# Tuning a minibinder against a bacterial ParB/Srx family domain

Our starting design is a 76-residue helical minibinder that rests its second and third helices against the target, a bacterial ParB/Srx family N-terminal domain-containing protein.

Target sequence: KTFMILPWAGCSLNPKDIHFMQSSIKNQTGAHTVLDNAKALSNGSLKPSDLPAIKVWKDPSGKIWTLDHRRLAAFKIAGLNEVPVQWATPKEIAGQMWKMTTKTNGESIILKLGDGIKQIIGG

Starting binder: EEELRELTEEEREELRELYREGEKVVEKREEKGISARQLRYFLIFIRMLIDEYGYVKPGDFKDILNNLRKFLKKFQ

In silico complex, binder last:
Amino acid sequence: KTFMILPWAGCSLNPKDIHFMQSSIKNQTGAHTVLDNAKALSNGSLKPSDLPAIKVWKDPSGKIWTLDHRRLAAFKIAGLNEVPVQWATPKEIAGQMWKMTTKTNGESIILKLGDGIKQIIGG
Amino acid sequence: EEELRELTEEEREELRELYREGEKVVEKREEKGISARQLRYFLIFIRMLIDEYGYVKPGDFKDILNNLRKFLKKFQ
């Protein structure tokens, strides 16, 4: 409620507190893979602030979910303690509810590497 | 400046009605041994709209409701 209408300068959260809506994501969907971005974040050649803030929302129990699974996965792999976030609007959340396929209550996500190879991120 | 408005009681009641419809779909699916996990998260979101996210941009509620109705139809 208050998160949706309050201006937040410098809003950030610990990726450990953010949960995946989807059960799986692909490592490669374009020019950059999740693992490549995670490595770049780990070694400092890519900063979290160089990426668009991940959109998040809080459910009635206080659990925080993300709409941006690939970036969250990269942040978790990189071991970051603080990343910029943006609170999603109700319209954005409603449009993304089809993604709520988690089987682990948002604790983990399967990263599909291709050729049937998978890696579990989070947990 | 005032792009957000509070949901009307009529709009909240539409969401409550959708929530009740969703509960019935969950019950039917679980009675048949079919998973309703995704639907239960959907219900959590509807409750959030009713109880916590009571402000929307003008015109957004119609889109929100349409998206939620389309989603629920996939399970009916």
């Amino acid at each position: 409620k208050t998160f949706m209408i309050l201006p937040w300068a410098g809003c950030s959260l610990n990726p450990k507190d953010i949960h995946f809506m989807q059960s799986s994501i692909k490592n490669q969907t374009g020019a950059h893979t999740v693992l490549d971005n995670a490595k770049a974040l780990s070694n400092g050649s890519l900063k979290p602030s160089d990426l668009p803030a991940i959109k998040v929302w809080k459910d009635p129990s206080g659990k925080i979910w993300t709409l941006d699974h690939r970036r969250l996965a990269a942040f978790k792999i990189a071991g970051l303690n603080e990343v910029p976030v943006q609170w999603a609007t109700p319209k954005e959340i409603a449009g993304q509810m089809w993604k709520m396929t988690t089987k682990t209550n948002g604790e983990s996500i399967i990263l599909k590497l291709g050729d049937g190879i998978k890696q579990i991120i989070g947990g | 400046e005032e792009e957000l408005r509070e949901l009307t009681e009529e709009e909240r009641e539409e969401l409550r009605e959708l929530y009740r419809e969703g509960e019935k779909v969950v019950e039917k699916r679980e009675e048949k041994g079919i998973s309703a996990r995704q639907l239960r998260y959907f219900l959590i979101f509807i409750r959030m709209l009713i109880d916590e996210y009571g402000y929307v941009k003008p015109g957004d509620f119609k889109d929100i409701l349409n998206n939620l109705r389309k989603f629920l139809k996939k399970f009916q």

Every structure and effect here comes from computing and comparing models, with nothing measured.

On binder helix 2, F45 sits against target I93, A94 and M97, while Q38 and Y41 reach the loop around target M100. On helix 3, I64 covers target P90, K91 and A94, and D60 and D63 form salt bridges with K91. Each variant is made from the working design, the best so far, and mutations always refer to the binder.

## M48Q

Binder M48 lies against target W57 and P60. Does M48Q weaken binding? No, it is predicted to strengthen it greatly, and this variant becomes the working design.

Glutamine rests on target D59 and P60 and hydrogen-bonds to the K58 backbone. Its amide probably satisfies a polar group that methionine cannot.

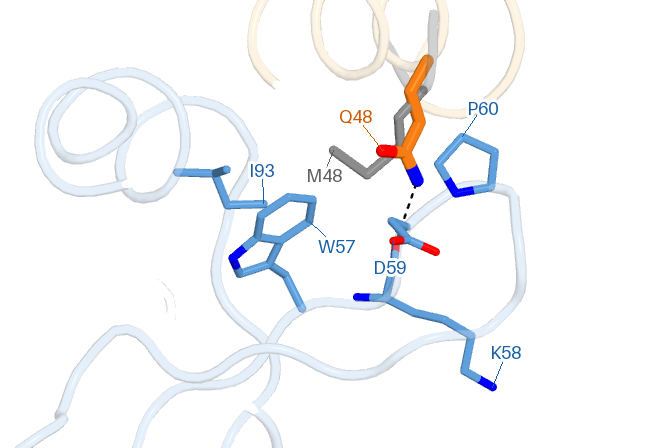
M48Q beside target W57, K58, D59, P60 and I93, with the old side chain gray, the new one orange and target residues blue. Throughout, dashed lines are the polar contacts of just the one model drawn; some don't hold up in repeat predictions, and the text doesn't count them.

## Y55K and I64V

Binder Y55 grazes target P90, and I64 covers P90, K91 and A94. Is this pair expected to increase affinity? No, a large decrease is expected, so both are dropped.

Lysine also just grazes P90, while the shorter valine loses A94. Looser packing could be responsible, though neither mutation is isolated.

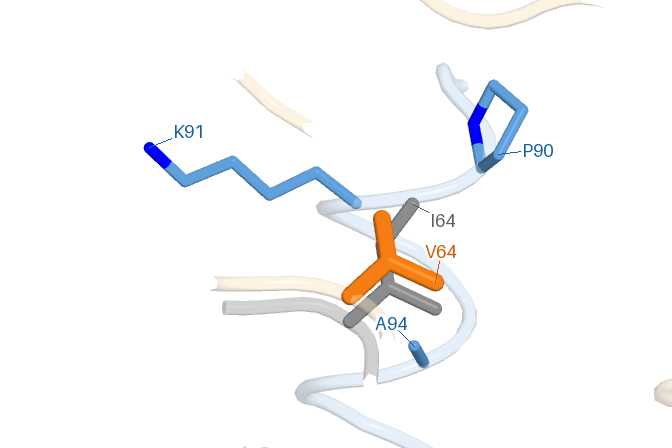
I64V with target P90, K91 and A94.

## Q38A

Binder Q38 hydrogen-bonds to the backbone of target W98 and M100. Is Q38A likely to strengthen binding? No, the model has it much weaker, and glutamine stays.

Alanine makes neither bond and hardly reaches M100, and binder Y41 slips off target T102. Glutamine seems to anchor this end of the helix.

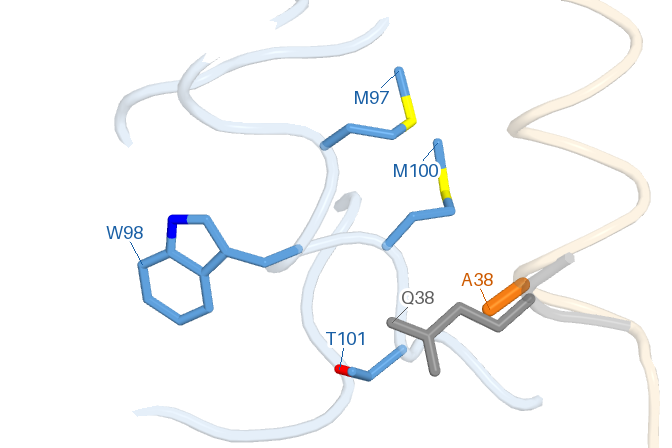
Q38A with target M97, W98, M100 and T101.

## Y41A and Y55N

Binder Y41 touches target W65, M100 and T102 and hydrogen-bonds to N105, while Y55 skims P90. True or false: these mutations change binding very little. False; predicted binding deteriorates sharply, and we keep both tyrosines.

The model cannot place this variant reliably. Losing the well-connected Y41 ring is a plausible cause, but Y55N may contribute.

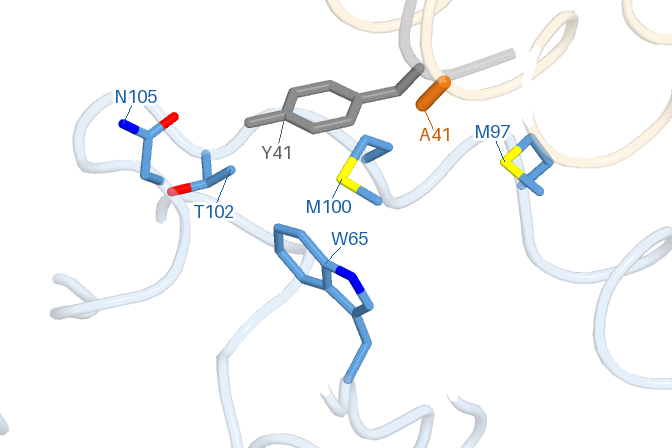
Y41A with target W65, M97, M100, T102 and N105.

## F45I and E52M

Binder F45 sits on target I93, A94 and M97, and E52 brushes P60. Is the combination enhancing, neutral or detrimental? Strongly detrimental in the prediction, so it is discarded.

Isoleucine touches W57 and M97 but gives up I93 and A94, and methionine finds no lasting partner. New contacts elsewhere fail to compensate, perhaps because this hydrophobic patch needs a broad ring.

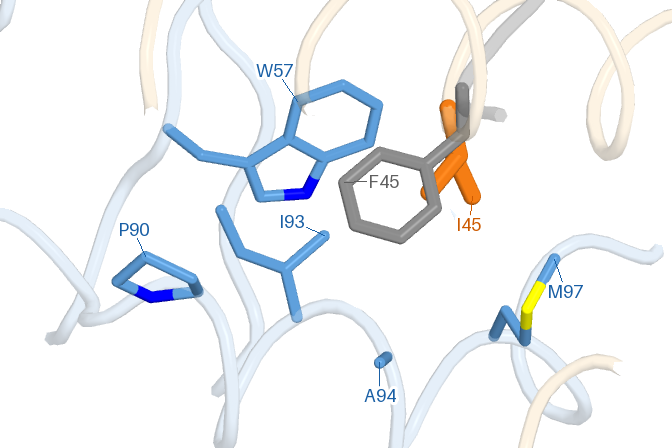
F45I with target W57, P90, I93, A94 and M97.

## F45N, L49R, D60N and L68I

Besides F45 on its patch, binder L49 grazes target P90, D60 pairs with K91, and L68 touches A94. Is this variant a weaker or stronger partner? Much weaker, the model suggests, and nothing carries forward.

No dependable binding position emerges. Making hydrophobic positions polar and removing a salt bridge could each hurt.

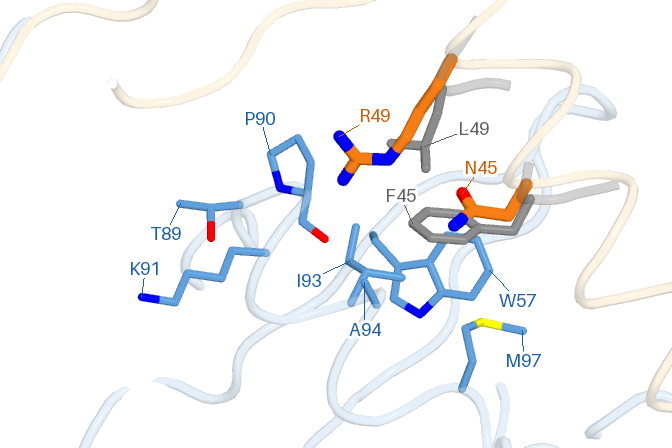
F45N and L49R, laid onto the earlier design's pose, with target W57, T89, P90, K91, I93, A94 and M97.

## E2R, R29Y, R37L and F71M

Binder E2 and R29 have no steady target partner, R37 touches target K103, and F71 lies on M97 and W98. Do these mutations weaken binding? No, computed binding improves, and all four enter the working design.

Positions 2 and 29 remain free, leucine settles on target M100, T101 and T102, and methionine keeps M97 and W98. Binder F42 gains target A94 and M97, while Y41 loses T102 and N105. The flexible methionine or the uncharged leucine may fit better, but the credit cannot be divided.

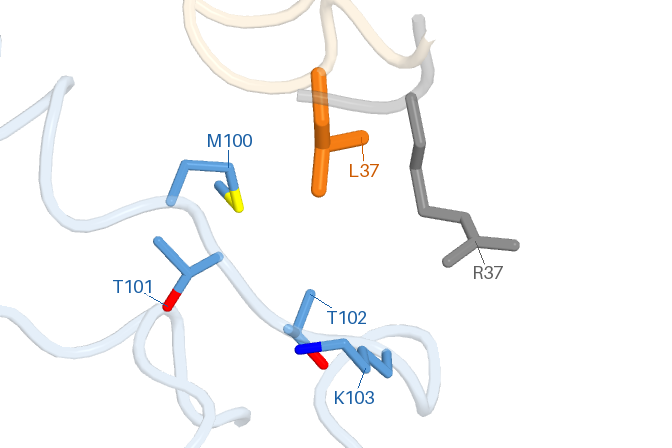
R37L with target M100, T101, T102 and K103.

## E31K

Binder E31, on helix 1, makes no lasting target contact. Is E31K expected to raise affinity? No real change is expected, and the working design stands.

Lysine finds no partner either, so the charge reversal is probably too remote to matter.

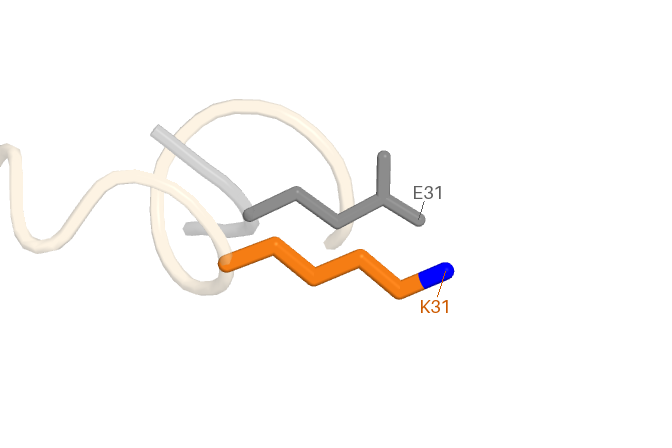
E31K, with no target residue close enough to draw.

## F45L, L49E, E52G and D60F

Binder F45 now spans target M4, P90, I93, A94 and M97; L49 touches P90, E52 touches T2, and D60 touches K91. Is this set likely to strengthen binding? No, a steep loss is predicted, and we leave it behind.

The modelled placement becomes uncertain. A lost ring, a charge beside P90, a helix-loosening glycine and a missing acid near K91 are all suspects.

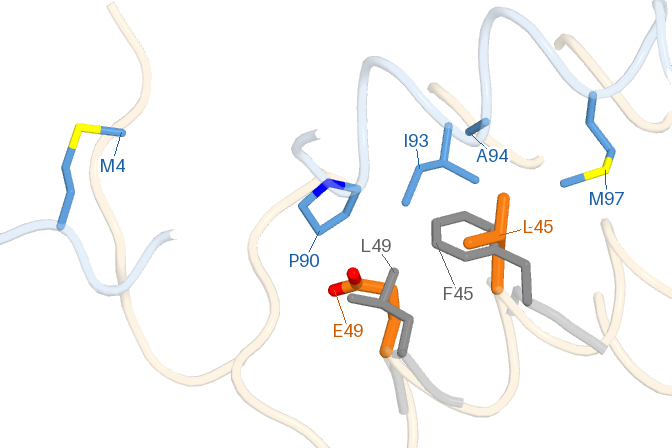
F45L and L49E with target M4, P90, I93, A94 and M97.

## Q48W

Binder Q48 bonds to the target K58 backbone and rests on D59 and P60. True or false: Q48W makes little difference. False; modelled binding falls a long way, so glutamine remains.

Tryptophan retains those contacts and adds W57, P90 and I93, but the binder shifts and L37 leaves target M100 and T101. The hydrogen bond alone is apparently insufficient: the side chain must also fit.

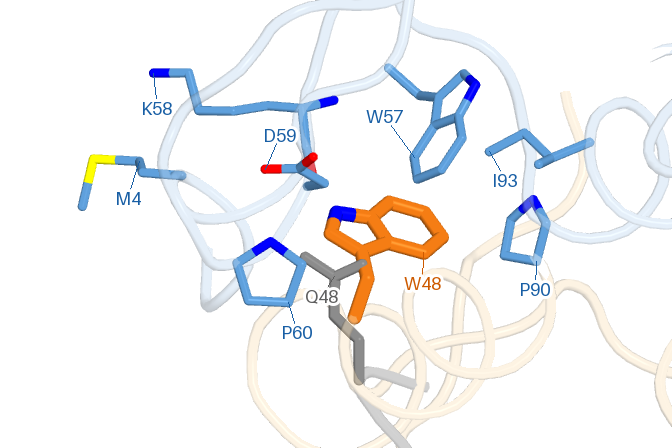
Q48W with target M4, W57, K58, D59, P60, P90 and I93.

## I44M, K57I, D60N and N67H

Binder I44 touches target P60, K57 skims T89, D60 meets K91, and N67 meets A94. Will these mutations enhance affinity, harm it or leave it alone? They are predicted to harm it badly, and none is kept.

With no trustworthy placement, contacts cannot explain the loss, though removing the acid beside K91 may contribute.

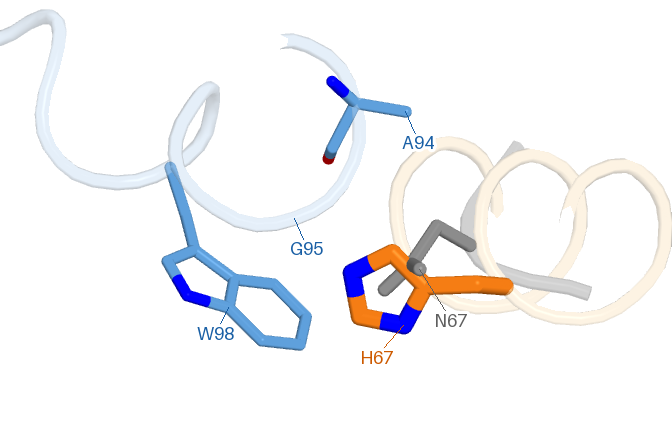
N67H, laid onto the earlier design's pose, with target A94, G95 and W98.

## E11D and N67D

Binder E11 has no steady partner, and N67 rests on target A94. Does this pair make a weaker or stronger binder? Stronger, by prediction, and it becomes the working design.

D11 stays free and D67 still touches A94, so contacts do not explain the gain. Extra negative charge in the neighborhood of target K91 is one guess.

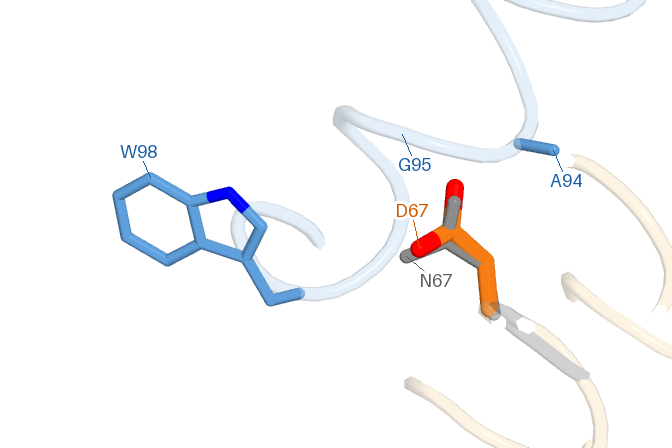
N67D with target A94, G95 and W98.

## E52R and Y55H

Binder E52 brushes target P60, and Y55 now lies on M4. Do these mutations weaken binding? Yes, in the model they do, and both are rejected.

Arginine hydrogen-bonds to the P60 backbone, but histidine loses M4, and the binder shifts, taking L37 off the target loop. The new bond may not repay the lost packing.

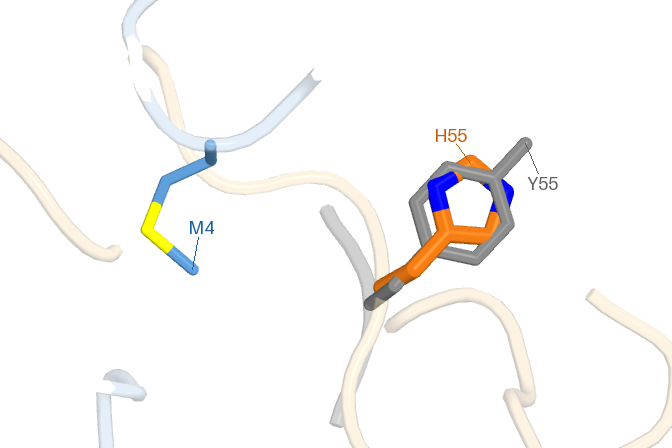
Y55H with target M4.

## I64W

Binder I64 nestles against target P90, K91 and A94. Should we expect I64W to increase affinity? No, we should expect a large drop, and isoleucine stays.

The model finds no convincing way to seat the binder. Tryptophan is probably too bulky for this spot.

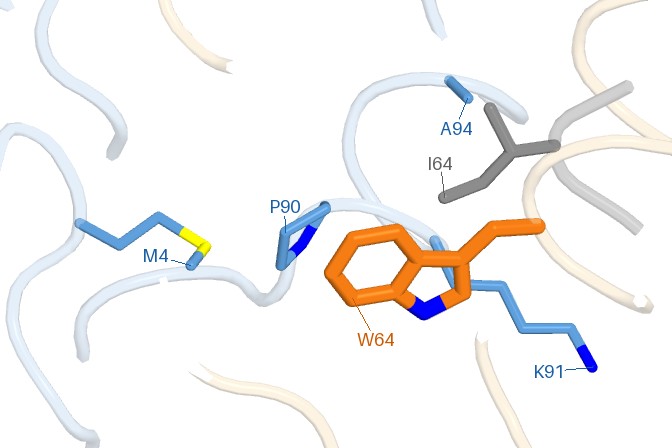
I64W with target M4, P90, K91 and A94.

## Q38R, L49M, E52R and D67R

Binder Q38 bonds to the target W98 backbone, L49 touches P90, E52 grazes P60, and D67 touches A94. Is stronger binding likely? No, far weaker binding is predicted, so the working design is unchanged.

R38 bonds to the W98 and M100 backbone, M49 keeps P90, and R67 touches A94 and G95. However, R52 lands beside target K58, and the binder shifts. Repulsion from target lysines may contribute.

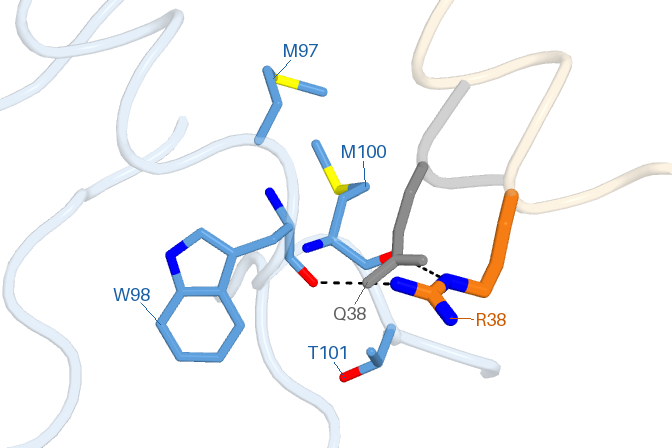
Q38R with target M97, W98, M100 and T101.

## R2E, Y29R, I34K and L37R

Of these binder residues, only L37 has steady contacts, with target M100, T101 and T102. True or false: this set changes binding very little. True, as predicted binding is about level, and we keep the working design.

The binder shifts, R37 returns to target K103, and Y41 regains T102 and N105; the other mutated positions stay free. Undoing three earlier mutations at little cost hints that F71M drove that gain, although I34K clouds the comparison.

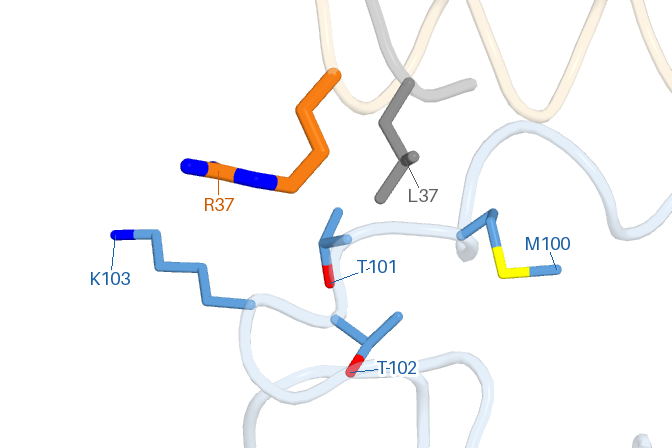
L37R with target M100, T101, T102 and K103.

## F42E and I64V

Binder F42 lies on target A94 and M97, and I64 on P90, K91 and A94. Is the effect enhancing, neutral or detrimental? The computed effect is severely detrimental, and the pair is dropped.

The binder has no reliable placement. A charge against a hydrophobic patch is probably costly, and valine may compound the problem.

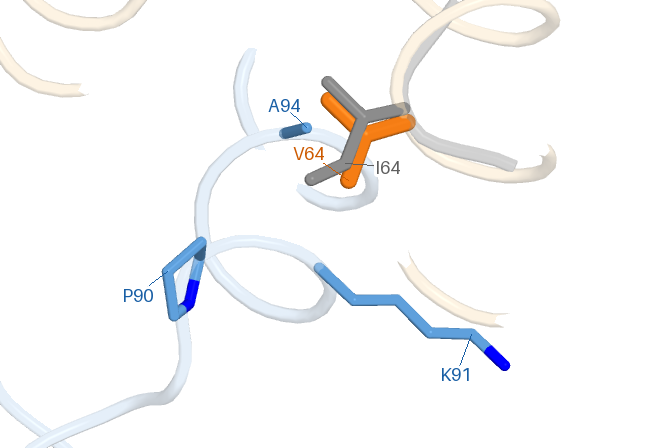
I64V, laid onto the earlier design's pose, with target P90, K91 and A94.

## What this target wants

The best design carries E2R, E11D, R29Y, R37L, M48Q, N67D and F71M. It has a confidently modelled interface and is predicted to bind far better than the start.

Final binder: ERELRELTEEDREELRELYREGEKVVEKYEEKGISALQLRYFLIFIRQLIDEYGYVKPGDFKDILNDLRKMLKKFQ

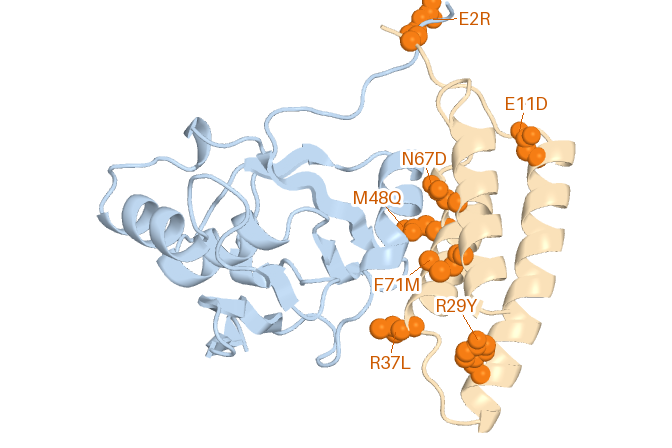
The final complex, with the target pale blue, the binder pale orange and side chains that differ from the start as orange spheres.

The predictions favor a hydrophobic center on the target's P90–M97 stretch, supplied by binder F42, F45, L49 and I64, with M71 against target M97 and W98. Glutamines at binder positions 38 and 48 flank it, bonding to the backbone of target W98 and K58. These have the clearest support, since each is tested alone.

Evidence from combined mutations also favors keeping binder Y41 against target W65 and M100, Y55 near M4, and an acid at 60, which joins D63 in pairing with target K91. Aspartate suits binder position 67, while 37 appears to accept leucine or arginine.

The models argue against tryptophan at 48 or 64 and alanine at 38. More tentatively, avoid shrinking the central side chains, putting charges among them, or placing arginine near target K58.